Target, adenylyl-sulfate kinase from Pseudomonadota: MIVWLIGMSGAGKSEIGRQLYRQMKAKNPATVFVDGDEIREVFRTDQSEADYSIEGRRRNADRIQAICKWLESQNIDVVCCVLSIFPESLGWNRENFSDYFEVFVDAPMDDLVERNPKNLYRLAIEGKMKNVVGVDIEFVPPANPDMTFLNGRPFRSAQEMAAEIMQQLEKRKRVE

Starting design, a 63-residue minibinder: MKSRELYKKLKVSQAEQFYFEFSLKEKYSPEEIDSMTLEDVKKFYEELKGDPLFKELRERRKQ

Modelled complex:
């Protein structure tokens, strides 16, 4: 099972993903959490402006897909949190993962501004940072997610939203 | 909330939305923002058009 959480920086995908990972791991110890920012830290692809360009993001997206496919081949469940701006990558996921569930974590613009992780969006608006998705790179929402949250509308905790995802995953297993 | 209605009506880009929200929070308290009508929000948007950075962001969208 691959659960793919998509969202802009500050949308809450990692908080929801970590709670989902905890809940999934409690039922299956062979569960792994893959976070796009942590993968960048491990491979040191968070060092330059070029690492966050369209091409740098393409390379990172391809790497994350390969890691998730490698884990799947070993019967490991994966919770993956990625910003994800390439529609063709999402298409590849549905064709190439045997059991794939896609979650879009959306957020109101005022919440993204309030959270403003690492002052990211303000620096980008002021021209002091480049290659920021939502400012100088357009974020394109996924066209056909299996599930969508508007995080904060209505307010729900990350734990509650993770429980809703778990409920949908369990329903899929009972049908199969 | 009222900002979301404005963004849809005027097809405001993501970059413009970020700038608008930061500008609102710099000028108004949360209580003042909650009390704003759609006309209040629209008026502030029109005032912001005079800001050089906002103008630059709006011009980038056309390219």
């Amino acid at each position: 099972m691959i659960v793919w959480l998509i969202g802009m920086s500050g949308a809450g995908k990692s908080e929801i993903g970590r709670q989902l990972y905890r809940q999934m791991k409690a039922k299956n110890p062979a569960t792994v959490f893959v976070d796009g920012d942590e993968i960048r830290e491990v491979f040191r692809t968070d060092q330059s402006e070029a690492d966050y360009s369209i091409e740098g993001r393409r390379r990172n997206a391809d790497r994350i897909q390969a890691i998730c496919k490698w884990l799947e081949s070993q019967n490991i469940d994966v919770v993956c949190c990625v910003l994800s701006i390439f529609p063709e990558s999402l298409g590849w996921n549905r064709e190439n993962f045997s059991d794939y569930f896609e979650v879009f974590v959306d957020a109101p613009m005022d919440d993204l501004v309030e959270r403003n992780p690492k002052n990211l969006y303000r620096l980008a608006i002021e021209g002091k940072m480049k290659n920021v998705v939502g400012v100088d790179i357009e974020f394109v929402p996924p066209a056909n997610p299996d599930m969508t949250f508007l995080n904060g509308r209505p307010f729900r905790s990350a734990q509650e939203m993770a429980a809703e995802i778990m409920q949908q995953l369990e329903k899929r297993k009972r049908v199969e | 909330m009222k900002s979301r209605e404005l963004y849809k009506k005027l097809k405001v880009s993501q970059a413009e939305q970020f700038y608008f929200e930061f500008s609102l929070k710099e000028k108004y308290s949360p209580e003042e923002i909650d009390s704003m009508t759609l006309e209040d929000v629209k008026k502030f948007y029109e005032e912001l058009k005079g800001d050089p950075l906002f103008k630059e962001l709006r011009e980038r969208r056309k390219q």

The site on the target mixes hydrophobic side chains (M109, V113, Y121, I125) with charged ones (D110, E114, R122), beside a loop carrying G134, V135 and F139. The binder meets it mainly with its second helix. All structures and outcomes here are computed, so affinity always means a prediction, never a measurement.

Q: What happens when the binder takes Y7F, F18Y and E21H?

A: Predicted affinity is lower than for the starting design, which remains the current lead. Binder F18 sits among target M109, L112, V113 and Y121, where an added hydroxyl may be hard to bury. Y7 only grazes M109, and E21 lies against M109, D110 and V113. The variant cannot be placed reliably, so its contacts are unknown.

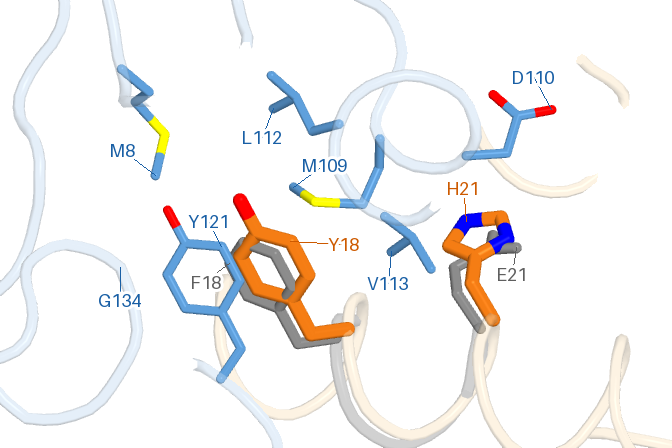
F18Y and E21H near target M109, D110, V113 and Y121, with old side chains gray, new ones orange and target residues blue. Here and below, any dashes link polar atoms that lie close in one sampled model; the description keeps to bonds found in a majority of the models.

Q: How do Q17W and E26V fare?

A: They lower predicted affinity and leave the binding arrangement uncertain. In the current lead, Q17 rests on target M109 and E26 forms a salt bridge with target R122. Valine cannot supply that charge, and tryptophan adds considerable bulk; either could matter.

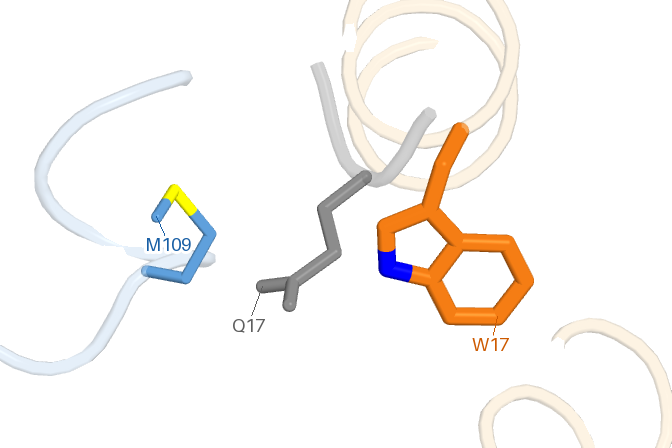
Q17W beside target M109.

Q: What about Q14F with E21D?

A: Predicted affinity drops, and no dependable complex emerges. Binder Q14 touches target G134 and F139 and hydrogen-bonds to the F139 backbone. A phenyl ring cannot make that side-chain bond, while aspartate at 21 keeps an acid near target D110.

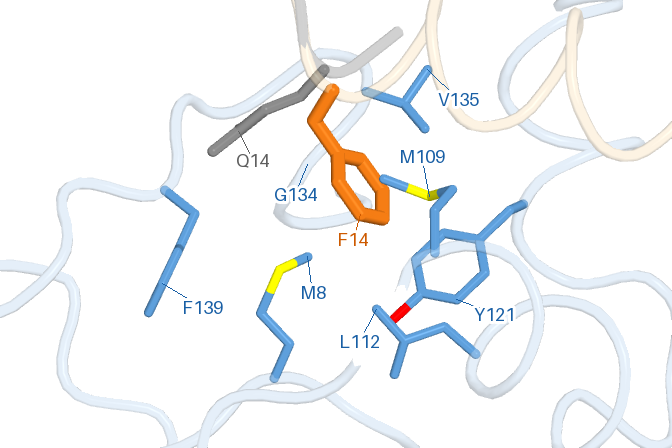
Q14F near target G134, V135 and F139.

Q: And A15M, Q17W and K25I together?

A: This variant has lower predicted affinity, with its placement unresolved. Binder A15 lies against target V135, close enough for a backbone-to-backbone hydrogen bond with G134, so methionine may not fit. Isoleucine also gives up K25's salt bridge to target E114, and tryptophan again replaces Q17 beside M109.

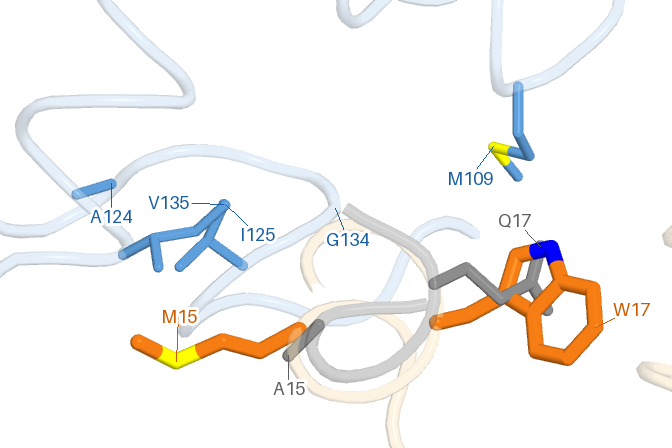
A15M and Q17W near target M109, G134 and V135.

Q: What comes of E21R, F22L and K25R?

A: The result is lower predicted affinity. Binder F22 covers target V113, N116, Y121 and R122, and leucine would fill that space differently. Arginine keeps the charge at 25 but reverses it at 21. Without a trustworthy model of the complex, these effects cannot be separated.

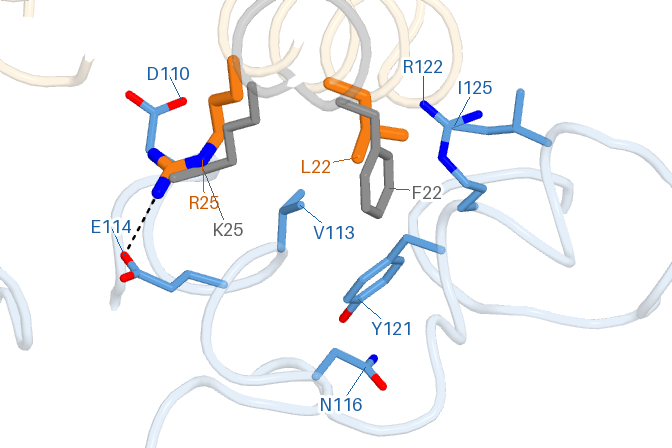
F22L and K25R near target V113, E114, Y121 and R122.

Q: How does the binder respond to Y7R, Q17S and E21K?

A: Its predicted affinity is lower, and its position on the target is unclear. All three original residues touch target M109, though Y7 only lightly. Two positive charges and a small serine may make poorer neighbors for that hydrophobic side chain, even with acidic D110 nearby.

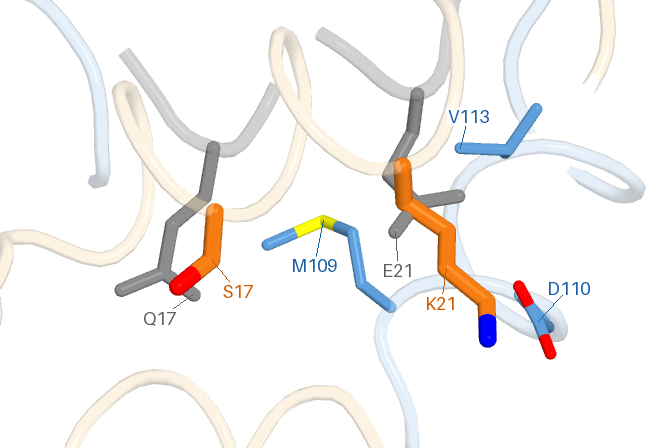
E21K and Q17S near target M109, D110 and V113.

Q: Where do Q17I, F18L and E26Q leave things?

A: Predicted affinity is lower, again without a reliable structure. Isoleucine puts a branched side chain by target M109, leucine shrinks the central hydrophobic contact, and glutamine removes the charge facing target R122. No single substitution can be blamed.

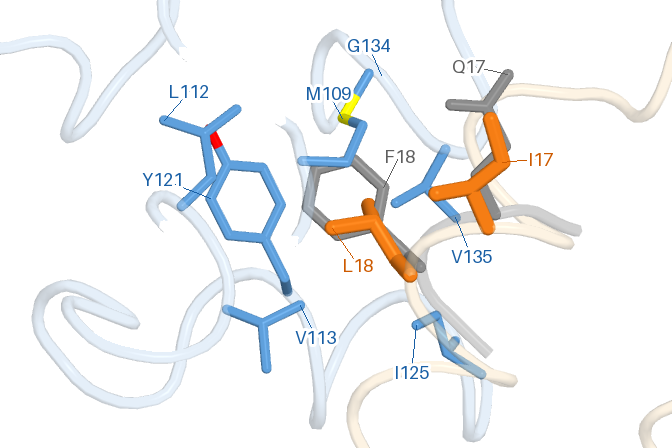
F18L and Q17I near target M109, V113, Y121 and I125.

Q: What do K25R and E26D do?

A: Predicted affinity is higher, and this variant becomes the current lead. Binder R25 still touches target V113 and pairs with E114, while D26 still pairs with R122. Elsewhere, binder M1 meets target D110 and Q14 meets M109. With both charges preserved, the new side-chain shapes may seat the helix better. K25R also appeared in a lower-ranked variant, so it is no guarantee by itself.

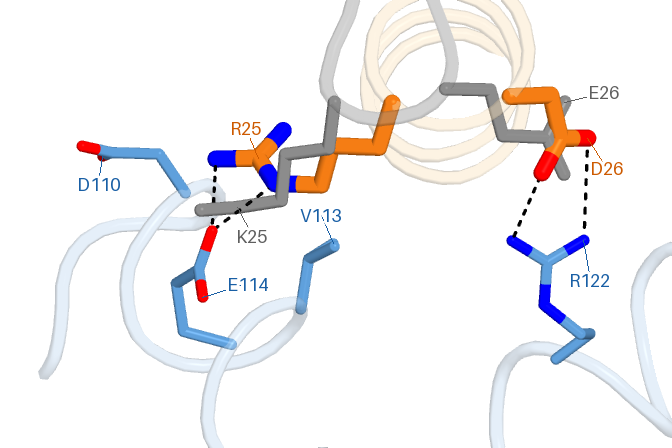
K25R and E26D with target V113, E114 and R122.

Q: What follows from adding Y19W, E21A and F22I?

A: Predicted affinity rises, and all three are carried forward. W19 rests on target I125, as tyrosine did. A21 touches M109 and D110, where glutamate touched D110 and V113. I22 keeps V113, Y121, R122 and I125 but lets go of N116.

Removing an acid beside target D110 plausibly eases repulsion, though the credit belongs to the set. The binder's first helix also gains contacts with P108 and R153, the latter bringing binder R4 near a like charge, while the contacts just gained by M1 and Q14 disappear, as does R25's with V113.

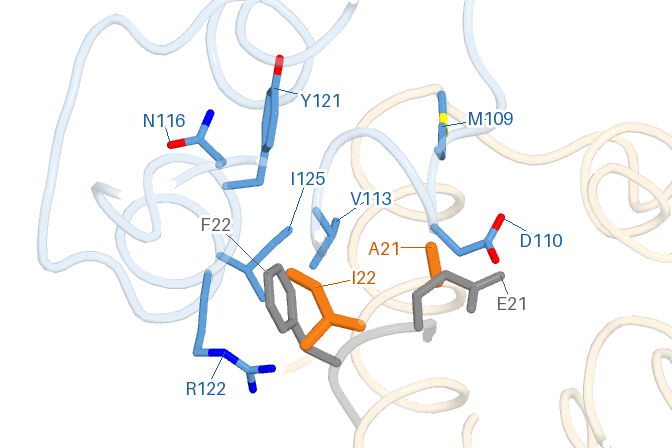
F22I and E21A near target M109, D110, V113 and Y121.

Q: How do Q14L and Q17Y compare with the current lead?

A: Predicted affinity is far lower, and no convincing complex forms in the model. Like phenylalanine before it, leucine cannot reproduce Q14's hydrogen bond to the target F139 backbone. Tyrosine meanwhile puts a large ring where Q17 meets M109.

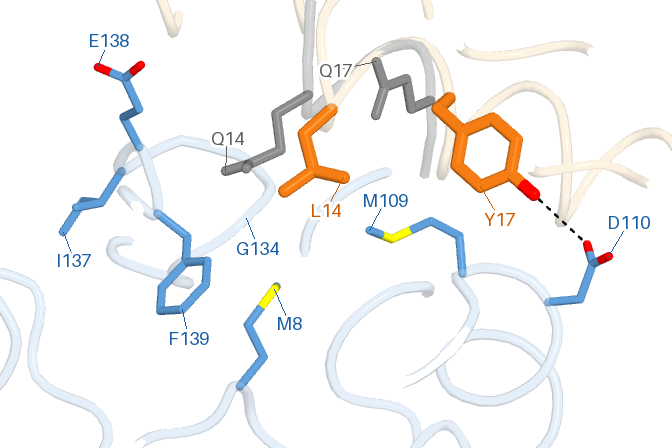
Q14L and Q17Y near target M109, G134 and F139.

Q: What is the effect of A21W, I22M and R25M?

A: There is a large fall in predicted affinity, with no settled placement. Tryptophan may crowd target M109 and D110, where alanine fits. Methionine at 22 swaps a branched contact with V113 and Y121 for a flexible one, and at 25 it forfeits the salt bridge to E114.

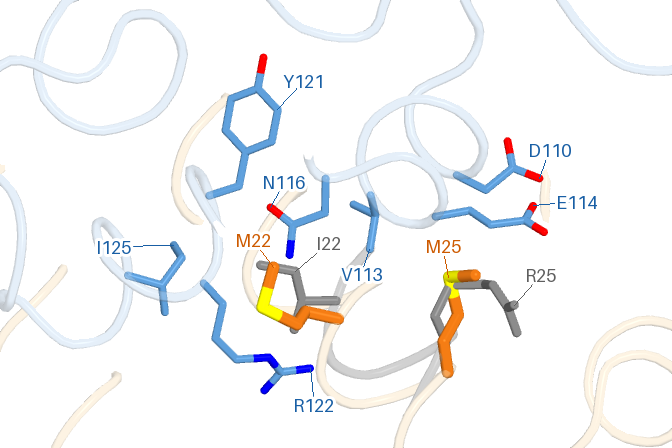
I22M and R25M near target V113, E114, Y121 and R122.

Q: And D26N paired with D34L?

A: Predicted affinity ends up much lower, and the new contacts cannot be read reliably. Asparagine resembles aspartate in shape but lacks its charge, pointing to the lost salt bridge with target R122. Binder D34, in the third helix, has no consistent target contact in the current lead, but its replacement could contribute too.

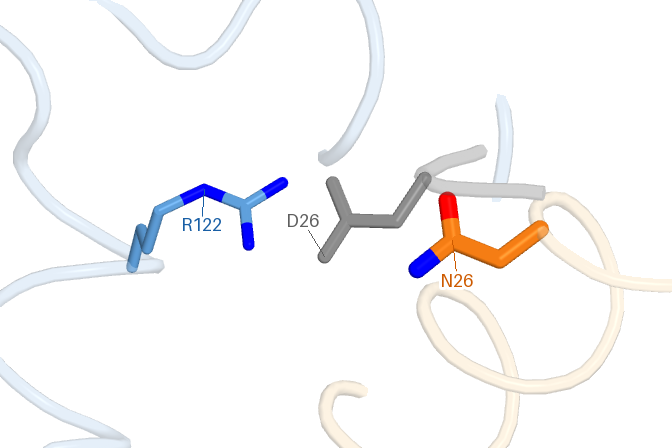
D26N beside target R122.

Q: What happens with S3Q, V12L and F18L?

A: The variant has higher predicted affinity and takes over as the current lead. Q3 reaches target D110, which serine did not, while loop position 12 stays off the target. L18 keeps M109, Y121 and G134 but gives up phenylalanine's contacts with M8, L112, V113 and V135.

Binder R4 trades its salt bridge with target D111 for one with D106 and leaves R153. R25 hydrogen-bonds to the D110 backbone, and Q14 regains M109. The smaller leucine may let the binder settle differently. Its earlier appearance, with lower predicted affinity, came alongside Q17I and E26Q, so context seems to matter.

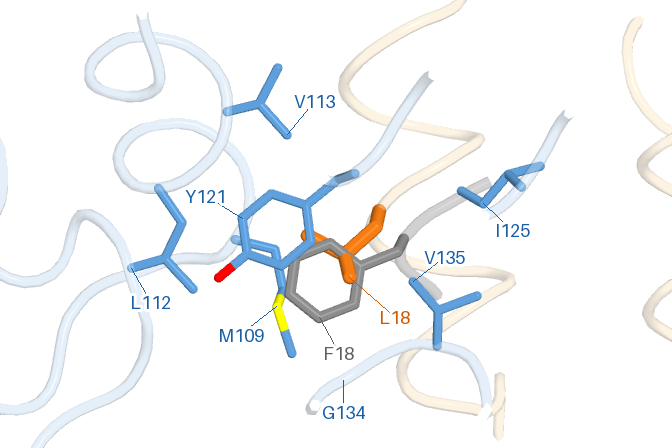
F18L among target M109, V113, Y121 and G134.

Q: How do M1A, Q3E and R60Q perform?

A: Predicted affinity goes down. A1 loses methionine's contacts with target P108 and D110, and E3 no longer touches D110, perhaps because the acids repel. Position 60 is off the target either way. R25 also loses its bond to the D110 backbone, and new contacts from binder R4 to target A107 and binder P30 to target R153 apparently do not compensate.

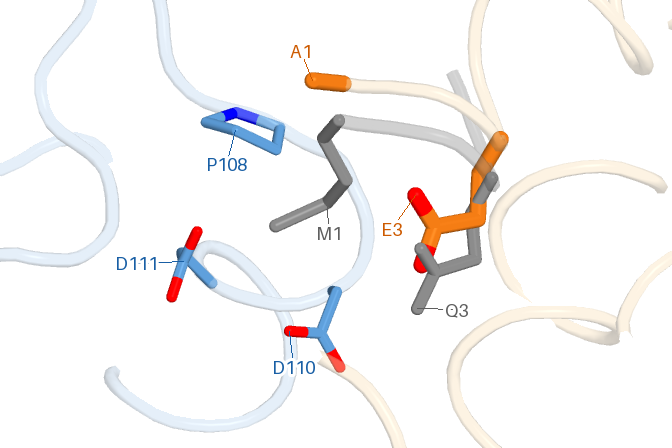
M1A and Q3E near target P108, D110 and D111.

Q: What about D26F and L57D?

A: Predicted affinity is far lower, with the arrangement left in doubt. Phenylalanine removes yet again the acid facing target R122. Binder L57 only brushes target I125, but a charge there might disturb the packing of the binder's fifth helix.

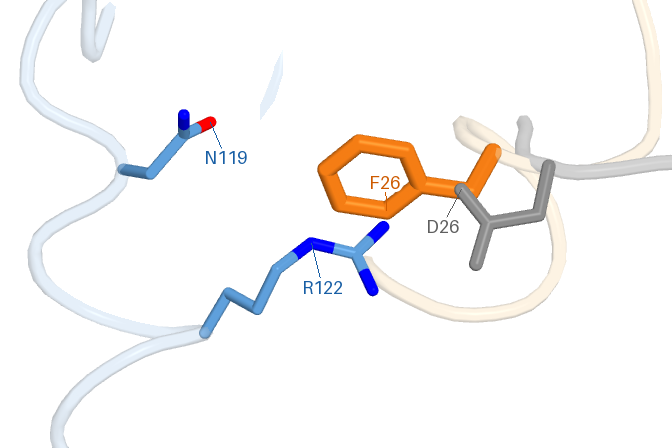
D26F near target N119 and R122, with the variant laid onto the earlier design's pose.

Q: What do S35A and F54M bring?

A: Predicted affinity is about the same, so the current lead stays. Neither position, in the third and fifth helices, holds a contact with the target before or after. Binder R25 stops packing against target D110, with little apparent consequence.

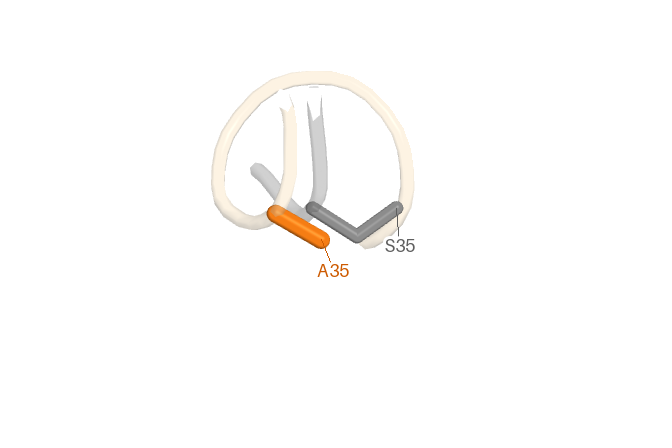
S35A, with no target residue close enough to be drawn.

Q: How does the design fare with Y7F, V41L and R60K?

A: Higher predicted affinity makes this the current lead. Binder position 7 exchanges a hydrogen bond with target D110 for hydrophobic contact with M109, while L41 and K60 remain away from the target. R4 gains a hydrogen bond to the A107 backbone, A21 and R25 lose packing against D110, and R25 nears the like-charged R153. Covering M109 may help, but Y7F is never tested alone, and it previously accompanied F18Y and E21H in a variant with lower predicted affinity.

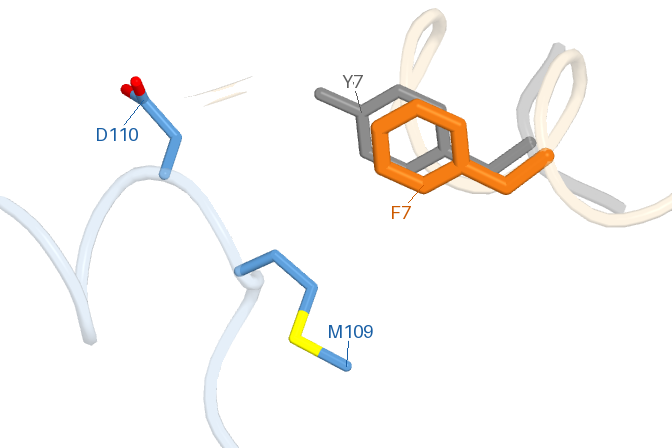
Y7F beside target M109 and D110.

That variant is the best overall, with a confidently modelled interface and far higher predicted affinity than the start. It carries S3Q, Y7F, V12L, F18L, Y19W, E21A, F22I, K25R, E26D, V41L and R60K.

Final design: MKQRELFKKLKLSQAEQLWFAISLRDKYSPEEIDSMTLEDLKKFYEELKGDPLFKELREKRKQ

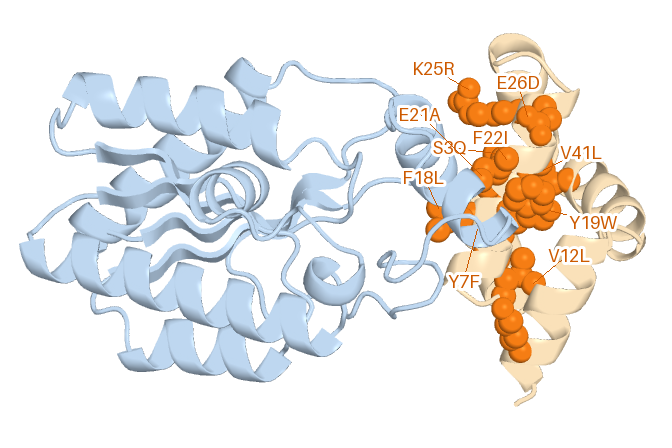
The whole final complex, target pale blue and binder pale orange, with side chains that differ from the start as orange spheres.

For this target, the predictions favor a helix with a compact hydrophobic face: binder L18 and I22 against target Y121 and its neighbors, W19 on I125, and a small A21 joining F7 and Q17 around M109. At one end, they favor glutamine at 14 to bond with the F139 backbone and alanine at 15 against the G134–V135 loop. At the other, they favor complementary charges, R25 for target D110 and E114, and D26 for R122. Support comes from binder M1 on target P108 and L150, R4 pairing with D106, and D34 with R153.

The predictions disfavor variants that remove the acid at 26 or the positive charge at 25, replace Q14 or Q17, put bulk at 15 or 21, or place an acid at 3 near target D110. Because substitutions always come in groups, these are recurring patterns or plausible readings, and no individual effect is established.